# Single-residue edits to an antibody Fv against a Variovorax NUDIX hydrolase

Target, a NUDIX hydrolase from Variovorax: MSISDDTWPFSDAPNVACFTVRSIMNEAAPILLVFHDEDDGAWQMLPGGGADASEAMIVGLKQLVQLDETLVELANLPLGWFARREDKNSPWISRPRAEFPAD

Starting antibody Fv: VH: EVQLVQSGAEVKKPGSSVKVSCKASGGTSNISAVSWVRQAPGQGLEWMGVIVRTRDIENYAQKFQGRVTITADESTSTAYMELSSLRSEDTAVYYCARIYDDDYSIYVDYWGQGTLVTVSS VL: NFMLTQPHSVSESPGKTVTISCTRSSGKVELFLVQWYQQRPGSAPTTVIYENNKRFSGVPDRFSGSIDSSSNSASLTISGLKTEDEADYYCQSLKVKTLALVFGGGTKLTVL

Co-folded model of the target and the binder:
């Protein structure tokens, strides 16, 4: 399964910068939690069980999609929404950010 | 270690333009990503715009849109900021700020020494 | 769109510890990348902290940065204050899609 420029489903360009964490990029942690931030339109890709903000990094959106092609299912995730799943083999469930549990 | 050396202070009349240069030297003298920031007397830092060649980014603060142009000449390791239609409110110190950009990080690493531009009649 | 709010000024005695806050005005975000700059009077800013808590080259280890994601805030902490630390301090974050820099208003640190 590969995503080409002709099949790119996001409105954001493939090289747009997104937030993620070192454990996803370097330690193969699964992407289990995605935010599409209302304030500035940023994408945040997280492992689910609480990310350490000190591990934050910036990568291109296409790099993340190549790591986990199920992210294309979230291409139409509205601003101010999040998506989560139980594990990498579970379906994504999307909700407004207001329904995300308070920290 | 990288150094950013800016062109000297300028005195300009209202309605004119100014072009400030910023030359990178030492270390990796890469200037393909740079932001420009100004500081009016007694005031804070005000972002003007950014270019990042590797990401095909060129963006300006709305306040300066239409009046500012940021360019870079990688062959001479020099970035430029040109501000047109100058007014007295444009009197400030203008700084270049180099953007470090790789697969994992984006941040300002080095700042130029600043260029005072005084706009007076 | 978001703003960064800093206290206008802070002061503390030599040898003591000071913390300067930087708060993002918008709703909570999970990841928040903040840089800190020092600007001594009459000088250009210099990078002190990048990526929330990493010290830039040559910065003494008495400077540290931290993030509190639950409150959308960052902090710069300076321990063992010296008179040469008297400066303006700016936090800065990035609008990741445009690479626009967002600066806080700056904090004047006085060492008394």
């Amino acid at each position: 399964m590969s995503i080409s420029d002709d099949t790119w489903p996001f409105s954001d360009a493939p090289n747009v910068a997104c937030f993620t964490v070192r454990s996803i990029m370097n330690e193969a942690a699964p992407i289990l939690l995605v935010f599409h931030d209302e304030d500035d339109g940023a994408w945040q890709m997280l492992p689910g069980g609480g990310a350490d903000a000190s591990e934050a990094m910036i990568v291109g959106l296409k790099q993340l999609v190549q790591l986990d092609e199920t992210l294309v299912e979230l291409a139409n995730l509205p601003l101010g929404w999040f998506a989560r799943r139980e594990d990498k083999n579970s379906p994504w469930i999307s909700r407004p950010r207001a329904e995300f549990p308070a920290d | 270690e990288v150094q950013l050396v800016q062109s000297g202070a300028e005195v300009k009349k209202p309605g004119s333009s100014v072009k400030v240069s910023c030359k990178a030297s030492g270390g990796t003298s890469n200037i393909s990503a740079v932001s420009w920031v100004r500081q009016a007397p007694g005031q804070g830092l005000e972002w003007m715009g950014v270019i990042v060649r590797t990401r095909d980014i060129e963006n300006y603060a709305q306040k300066f849109q239409g009046r500012v142009t940021i360019t870079a000449d990688e062959s001479t390791s020099t970035a430029y900021m040109e501000l047109s239609s100058l007014r007295s409110e444009d009197t400030a110190v203008y700084y270049c700020a180099r953007i470090y950009d790789d697969d994992y990080s984006i941040y300002v690493d080095y700042w130029g020494q600043g260029t005072l531009v005084t706009v007076s009649s | 769109n978001f703003m960064l709010t800093q206290p206008h000024s802070v002061s503390e005695s030599p040898g003591k510890t000071v913390t300067i806050s930087c708060t993002r005005s918008s709703g909570k975000v999970e990841l928040f990348l903040v840089q800190w700059y020092q600007q001594r009077p009459g000088s250009a800013p210099t990078t002190v902290i990048y990526e929330n808590n990493k010290r830039f080259s040559g910065v003494p280890d008495r400077f540290s940065g931290s993030i509190d994601s639950s409150s959308n805030s960052a902090s710069l902490t300076i321990s063992g204050l010296k008179t040469e630390d008297e400066a303006d301090y700016y936090c800065q974050s990035l609008k990741v899609k445009t690479l626009a820099l967002v600066f806080g208003g700056g904090t004047k640190l006085t060492v008394l």

Antibody residues are marked HC (heavy chain) or LC (light chain) and numbered sequentially along each chain; unmarked residues belong to the target. All structures and binding outcomes here come from computation, and none from measurement.

The site centers on a hydrophobic patch on the target's strands, including A17, F19, L46, A56 and I58, bordered by acidic D12, D37, D39 and D40. CDR-L1 and CDR-L3 cover much of it, while the heavy chain reaches N15, M57 and I58. Each variant is compared with the parent sequence, the best design up to that point.

## HC Y104F

HC Y104 in CDR-H3 rests against M57, and phenylalanine removes its hydroxyl. Predicted binding is essentially unchanged, so the parent sequence stays. The new ring contacts M57 and V59, suggesting that the hydroxyl is dispensable.

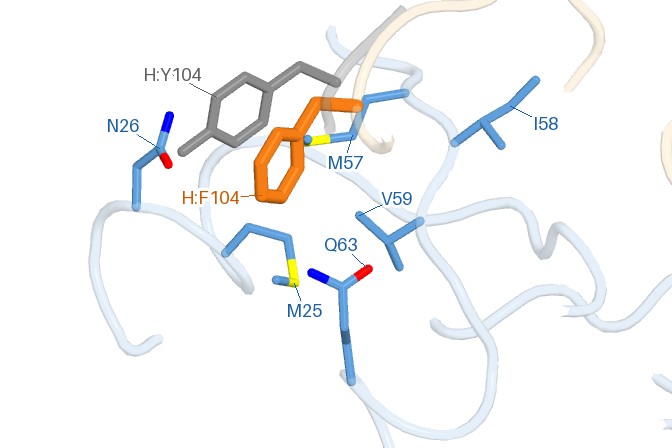
HC Y104F is shown near M57, I58 and V59, with the old side chain gray, the new one orange and target residues blue. Dashes in these pictures mark polar contacts in a single prediction; the text goes by what most predictions agree on, which may be fewer bonds.

## HC S29F

This edit puts an aromatic ring at HC S29, a CDR-H1 residue without lasting target contact. The predicted effect is neutral, and the edit is dropped. Although LC L33 gains contact with M57, the phenylalanine itself appears too distant to engage the target.

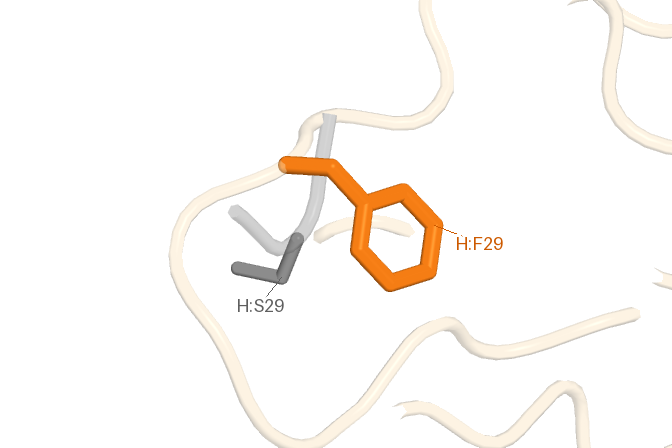
HC S29F is shown with the old binder laid onto the new pose and no target residue close enough to draw.

## LC L33D

Aspartate replaces LC L33, which lies in CDR-L1 against F19, A56 and I58. The result is a large predicted loss, and leucine stays. The variant cannot be placed reliably on the target, so its contacts are unknown. Burying a charge against this nonpolar surface is probably costly.

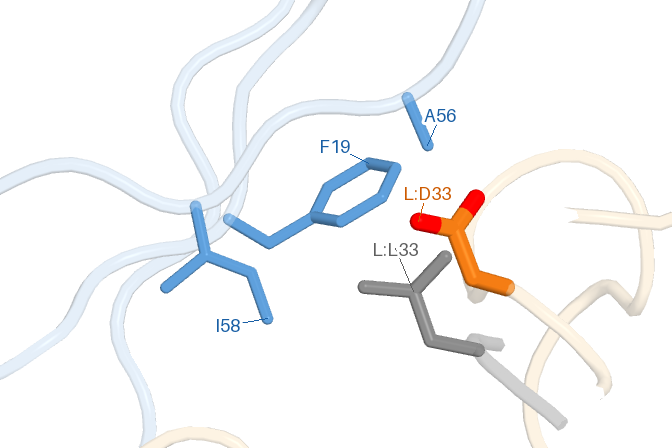
LC L33D is shown with F19, A56 and I58.

## HC D103V

HC D103 in CDR-H3, which only grazes I58 and V59, becomes valine. Predicted binding stays about level, and the edit is set aside. Valine brushes the same residues plus G60 and Q63, apparently too lightly to benefit from being hydrophobic.

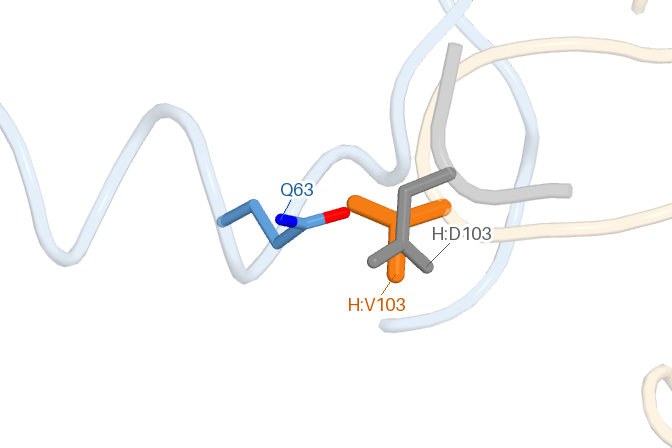
HC D103V appears beside Q63.

## LC L31S

LC L31 in CDR-L1 nestles among F19, T20, V21, L46 and A56 and makes a backbone hydrogen bond to Q44. With serine in its place, predicted binding is weaker, and the parent sequence stands.

Serine retains only the F19 contact. Elsewhere, LC N1 and LC R24 lose their bonds to D39, while new contacts include a salt bridge from LC E51 to R22. The small polar side chain likely leaves the hydrophobic patch underfilled.

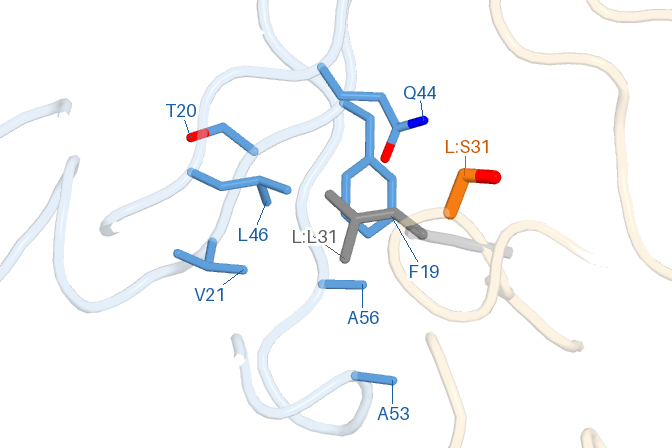
LC L31S is shown among F19, T20, V21, Q44, L46 and A56.

## HC R55I

Isoleucine replaces HC R55 in CDR-H2, whose backbone hydrogen-bonds to N15. There is no clear predicted gain or loss, so arginine remains. The bond survives, as expected of a main-chain interaction, which may explain the tolerance. Added hydrogen bonds from HC D56 to N15 and HC Y104 to Q63 bring no evident advantage.

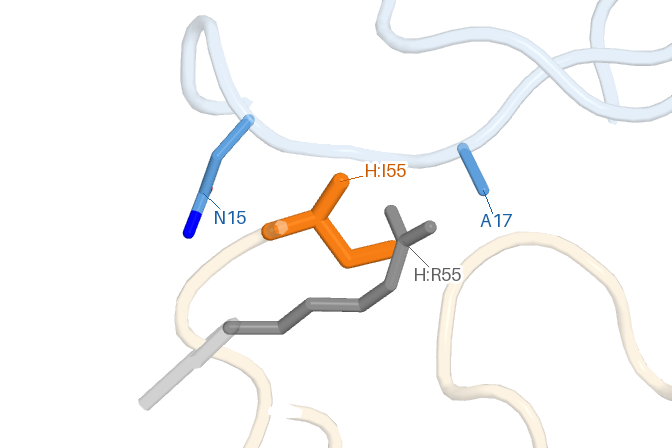
HC R55I is shown with N15 and A17.

## LC L31D

This variant puts aspartate at LC L31, the leucine seated against F19, L46 and their neighbors. The edit is predicted to weaken binding and is not kept.

Aspartate only skims F19 and Q44. The bonds from LC N1 and LC R24 to D39 disappear again, as does the one from LC K28 to R97. Together with serine, this points to lost hydrophobic bulk as the shared cause.

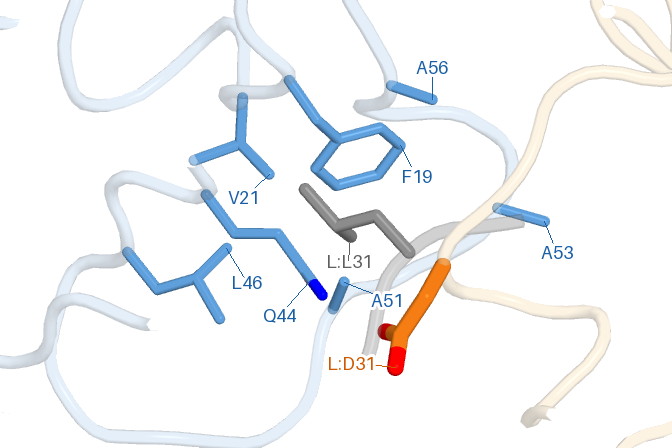
LC L31D appears among F19, V21, Q44, L46 and A56.

## LC L33Y

Tyrosine brings a larger, aromatic side chain to LC L33, where leucine meets F19, A56 and I58. Predicted binding is far weaker, and the parent sequence is retained. The modelled complex is too uncertain to assign contacts. Since aspartate also fares badly, the position probably needs both nonpolar character and roughly leucine's size.

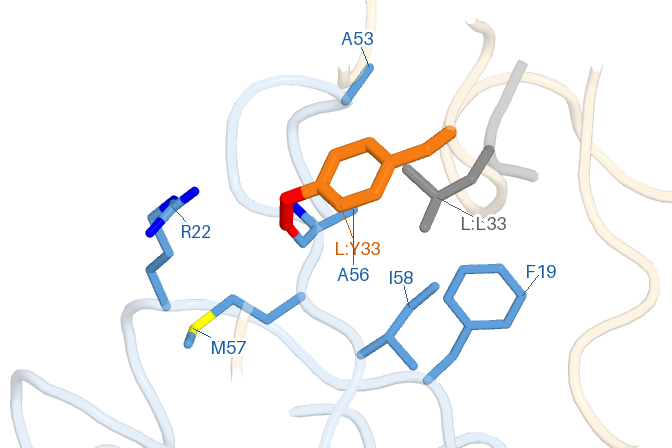
LC L33Y is shown near F19, R22, A56 and I58.

## LC E30R

LC E30 in CDR-L1 contacts F35 and L46, hydrogen-bonds through its backbone to Q44 and forms a salt bridge with R97. Arginine reverses its charge. The predicted effect is positive, and this variant becomes the parent sequence.

Arginine makes only glancing contact with Q44, so direct contacts do not explain the gain. A positive charge may better suit nearby D37, D39 and D40, even at the cost of a salt bridge.

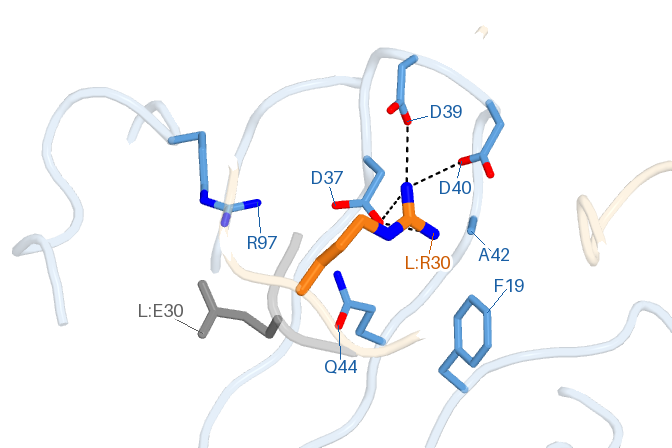
LC E30R is shown with D37, D39, D40, Q44 and R97.

## LC V96Y

LC V96 in CDR-L3, which fits against A17, F19, A42 and I58, becomes tyrosine. A predicted loss follows, so valine stays. Tyrosine keeps contact with A17, F19 and I58 but not A42, while LC K95 gains contact with D40. The long ring probably fits this spot less well than compact valine.

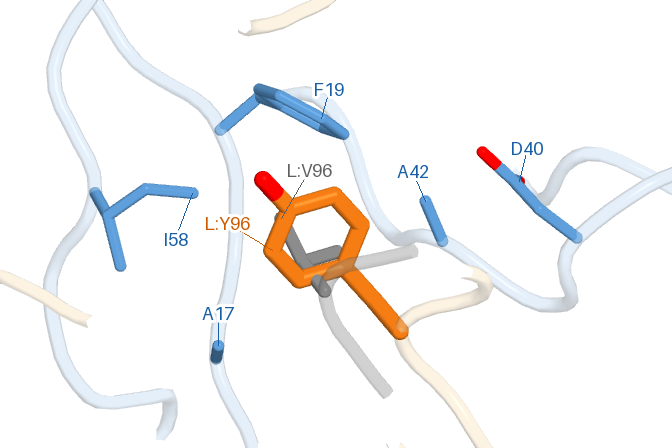
LC V96Y appears with A17, F19, D40, A42 and I58.

## LC L94F

Phenylalanine replaces LC L94, a CDR-L3 residue in marginal contact with I58. Predicted binding is much the same, and the edit is not carried forward. The ring finds no consistent partner, suggesting a peripheral position, although LC S26 gains a hydrogen bond to D39 and LC K95 meets D40.

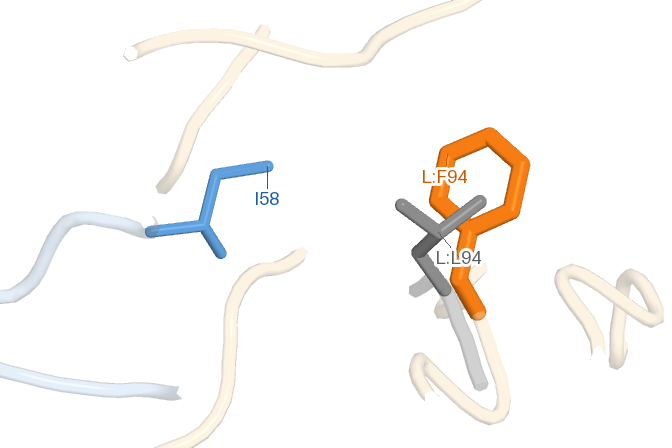
LC L94F is shown beside I58.

## LC F32W

LC F32 in CDR-L1 lightly brushes F19 and A56, and tryptophan enlarges its ring system. The edit is predicted to strengthen binding and joins LC E30R in the parent sequence.

Tryptophan touches the same residues just as lightly. However, LC K28 gains a salt bridge to the target's D103 and LC K95 contacts D40, so the benefit may be indirect, through the seating of the light-chain loops.

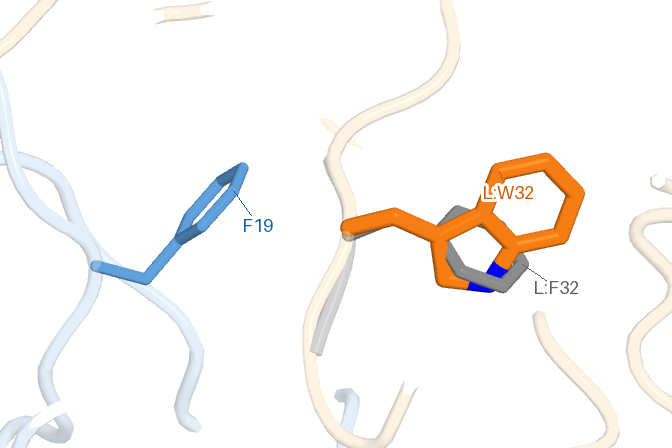
LC F32W is shown next to F19.

## HC Y104G

Glycine removes the side chain of HC Y104, which in the current parent sequence lies against M57 and V59. The outcome is a predicted gain, and the edit is carried forward.

HC G104 forms a backbone-to-backbone hydrogen bond with I58. HC R55 also bonds to the I58 backbone, and the CDR-H2 hydrogen bonds to N15 rearrange. Removing the ring, which the neutral phenylalanine edit preserves, plausibly lets the loop approach the target's strand.

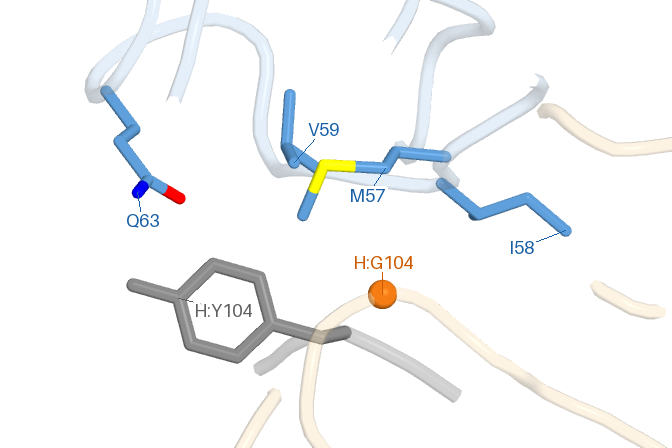
HC Y104G is shown with M57, I58, V59 and Q63.

## HC I57N

HC I57 in CDR-H2, just within reach of N15, becomes polar asparagine. The predicted effect is negligible, and isoleucine remains. Asparagine engages N15 no more closely, so the position seems to matter little, despite shifted contacts at HC R55 and LC K97.

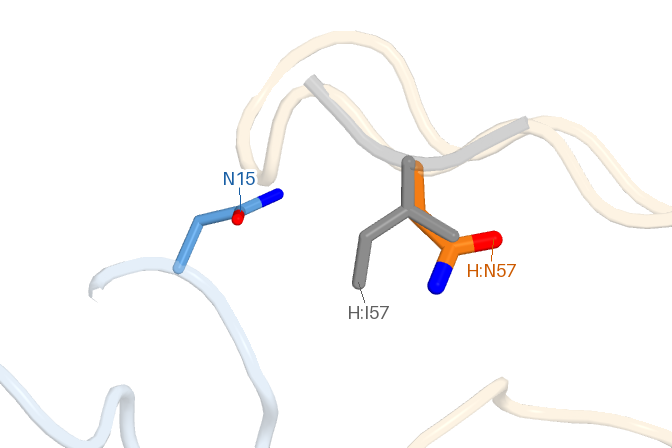
HC I57N appears beside N15.

## LC V29T

LC V29 in CDR-L1 sits against D37, and threonine offers a similar shape with a hydroxyl. Predicted binding holds steady, leaving the parent sequence unchanged. Threonine hydrogen-bonds to D37 and Q44, and LC K97 gains a main-chain bond with A17. These bonds may merely repay the cost of stripping water from polar groups.

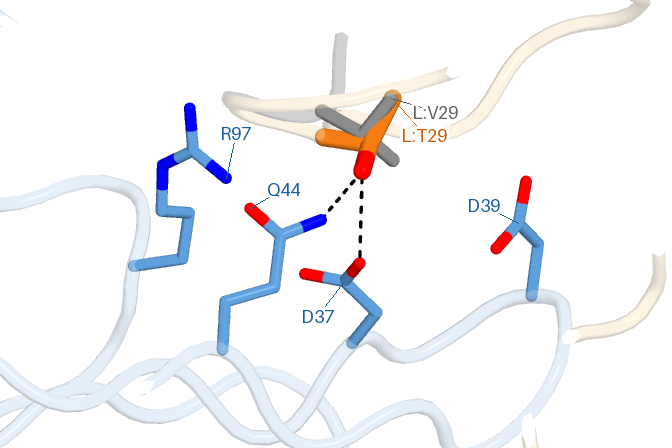
LC V29T is shown with D37, D39, Q44 and R97.

## LC E30R + LC F32W + HC Y104G

The best design combines these three edits, and its predicted binding is far stronger than that of the starting Fv.

Final sequence: VH: EVQLVQSGAEVKKPGSSVKVSCKASGGTSNISAVSWVRQAPGQGLEWMGVIVRTRDIENYAQKFQGRVTITADESTSTAYMELSSLRSEDTAVYYCARIYDDDGSIYVDYWGQGTLVTVSS VL: NFMLTQPHSVSESPGKTVTISCTRSSGKVRLWLVQWYQQRPGSAPTTVIYENNKRFSGVPDRFSGSIDSSSNSASLTISGLKTEDEADYYCQSLKVKTLALVFGGGTKLTVL

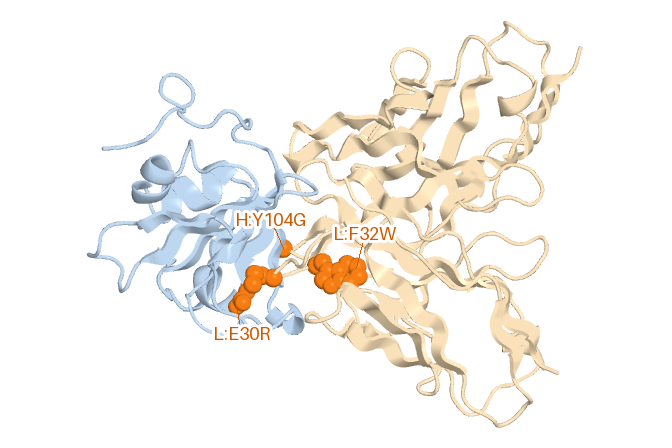
The whole final complex is shown with the target pale blue, the antibody pale orange and the side chains at LC E30R + LC F32W + HC Y104G as orange spheres.

The predictions favor an aliphatic core around F19, formed by LC L31, LC L33 and LC V96. They disfavor small polar or acidic replacements for LC L31, tyrosine for LC V96 and, most sharply, aspartate or tyrosine for LC L33.

At the acidic rim, they favor arginine over glutamate at LC position 30. In the final model, LC R30 contacts F35, L46 and F100 and pairs with the target's D103. LC R24 pairs with D39 and D40, and LC K97 with D12, though neither position is varied. Beside the core, LC W32 is preferred to phenylalanine, perhaps indirectly.

On the heavy chain, the predictions favor glycine over an aromatic ring at HC position 104, where the backbone bonds to I58. Extra hydrophobicity at peripheral positions, or extra hydrogen bonds alone, offers no dependable predicted gain.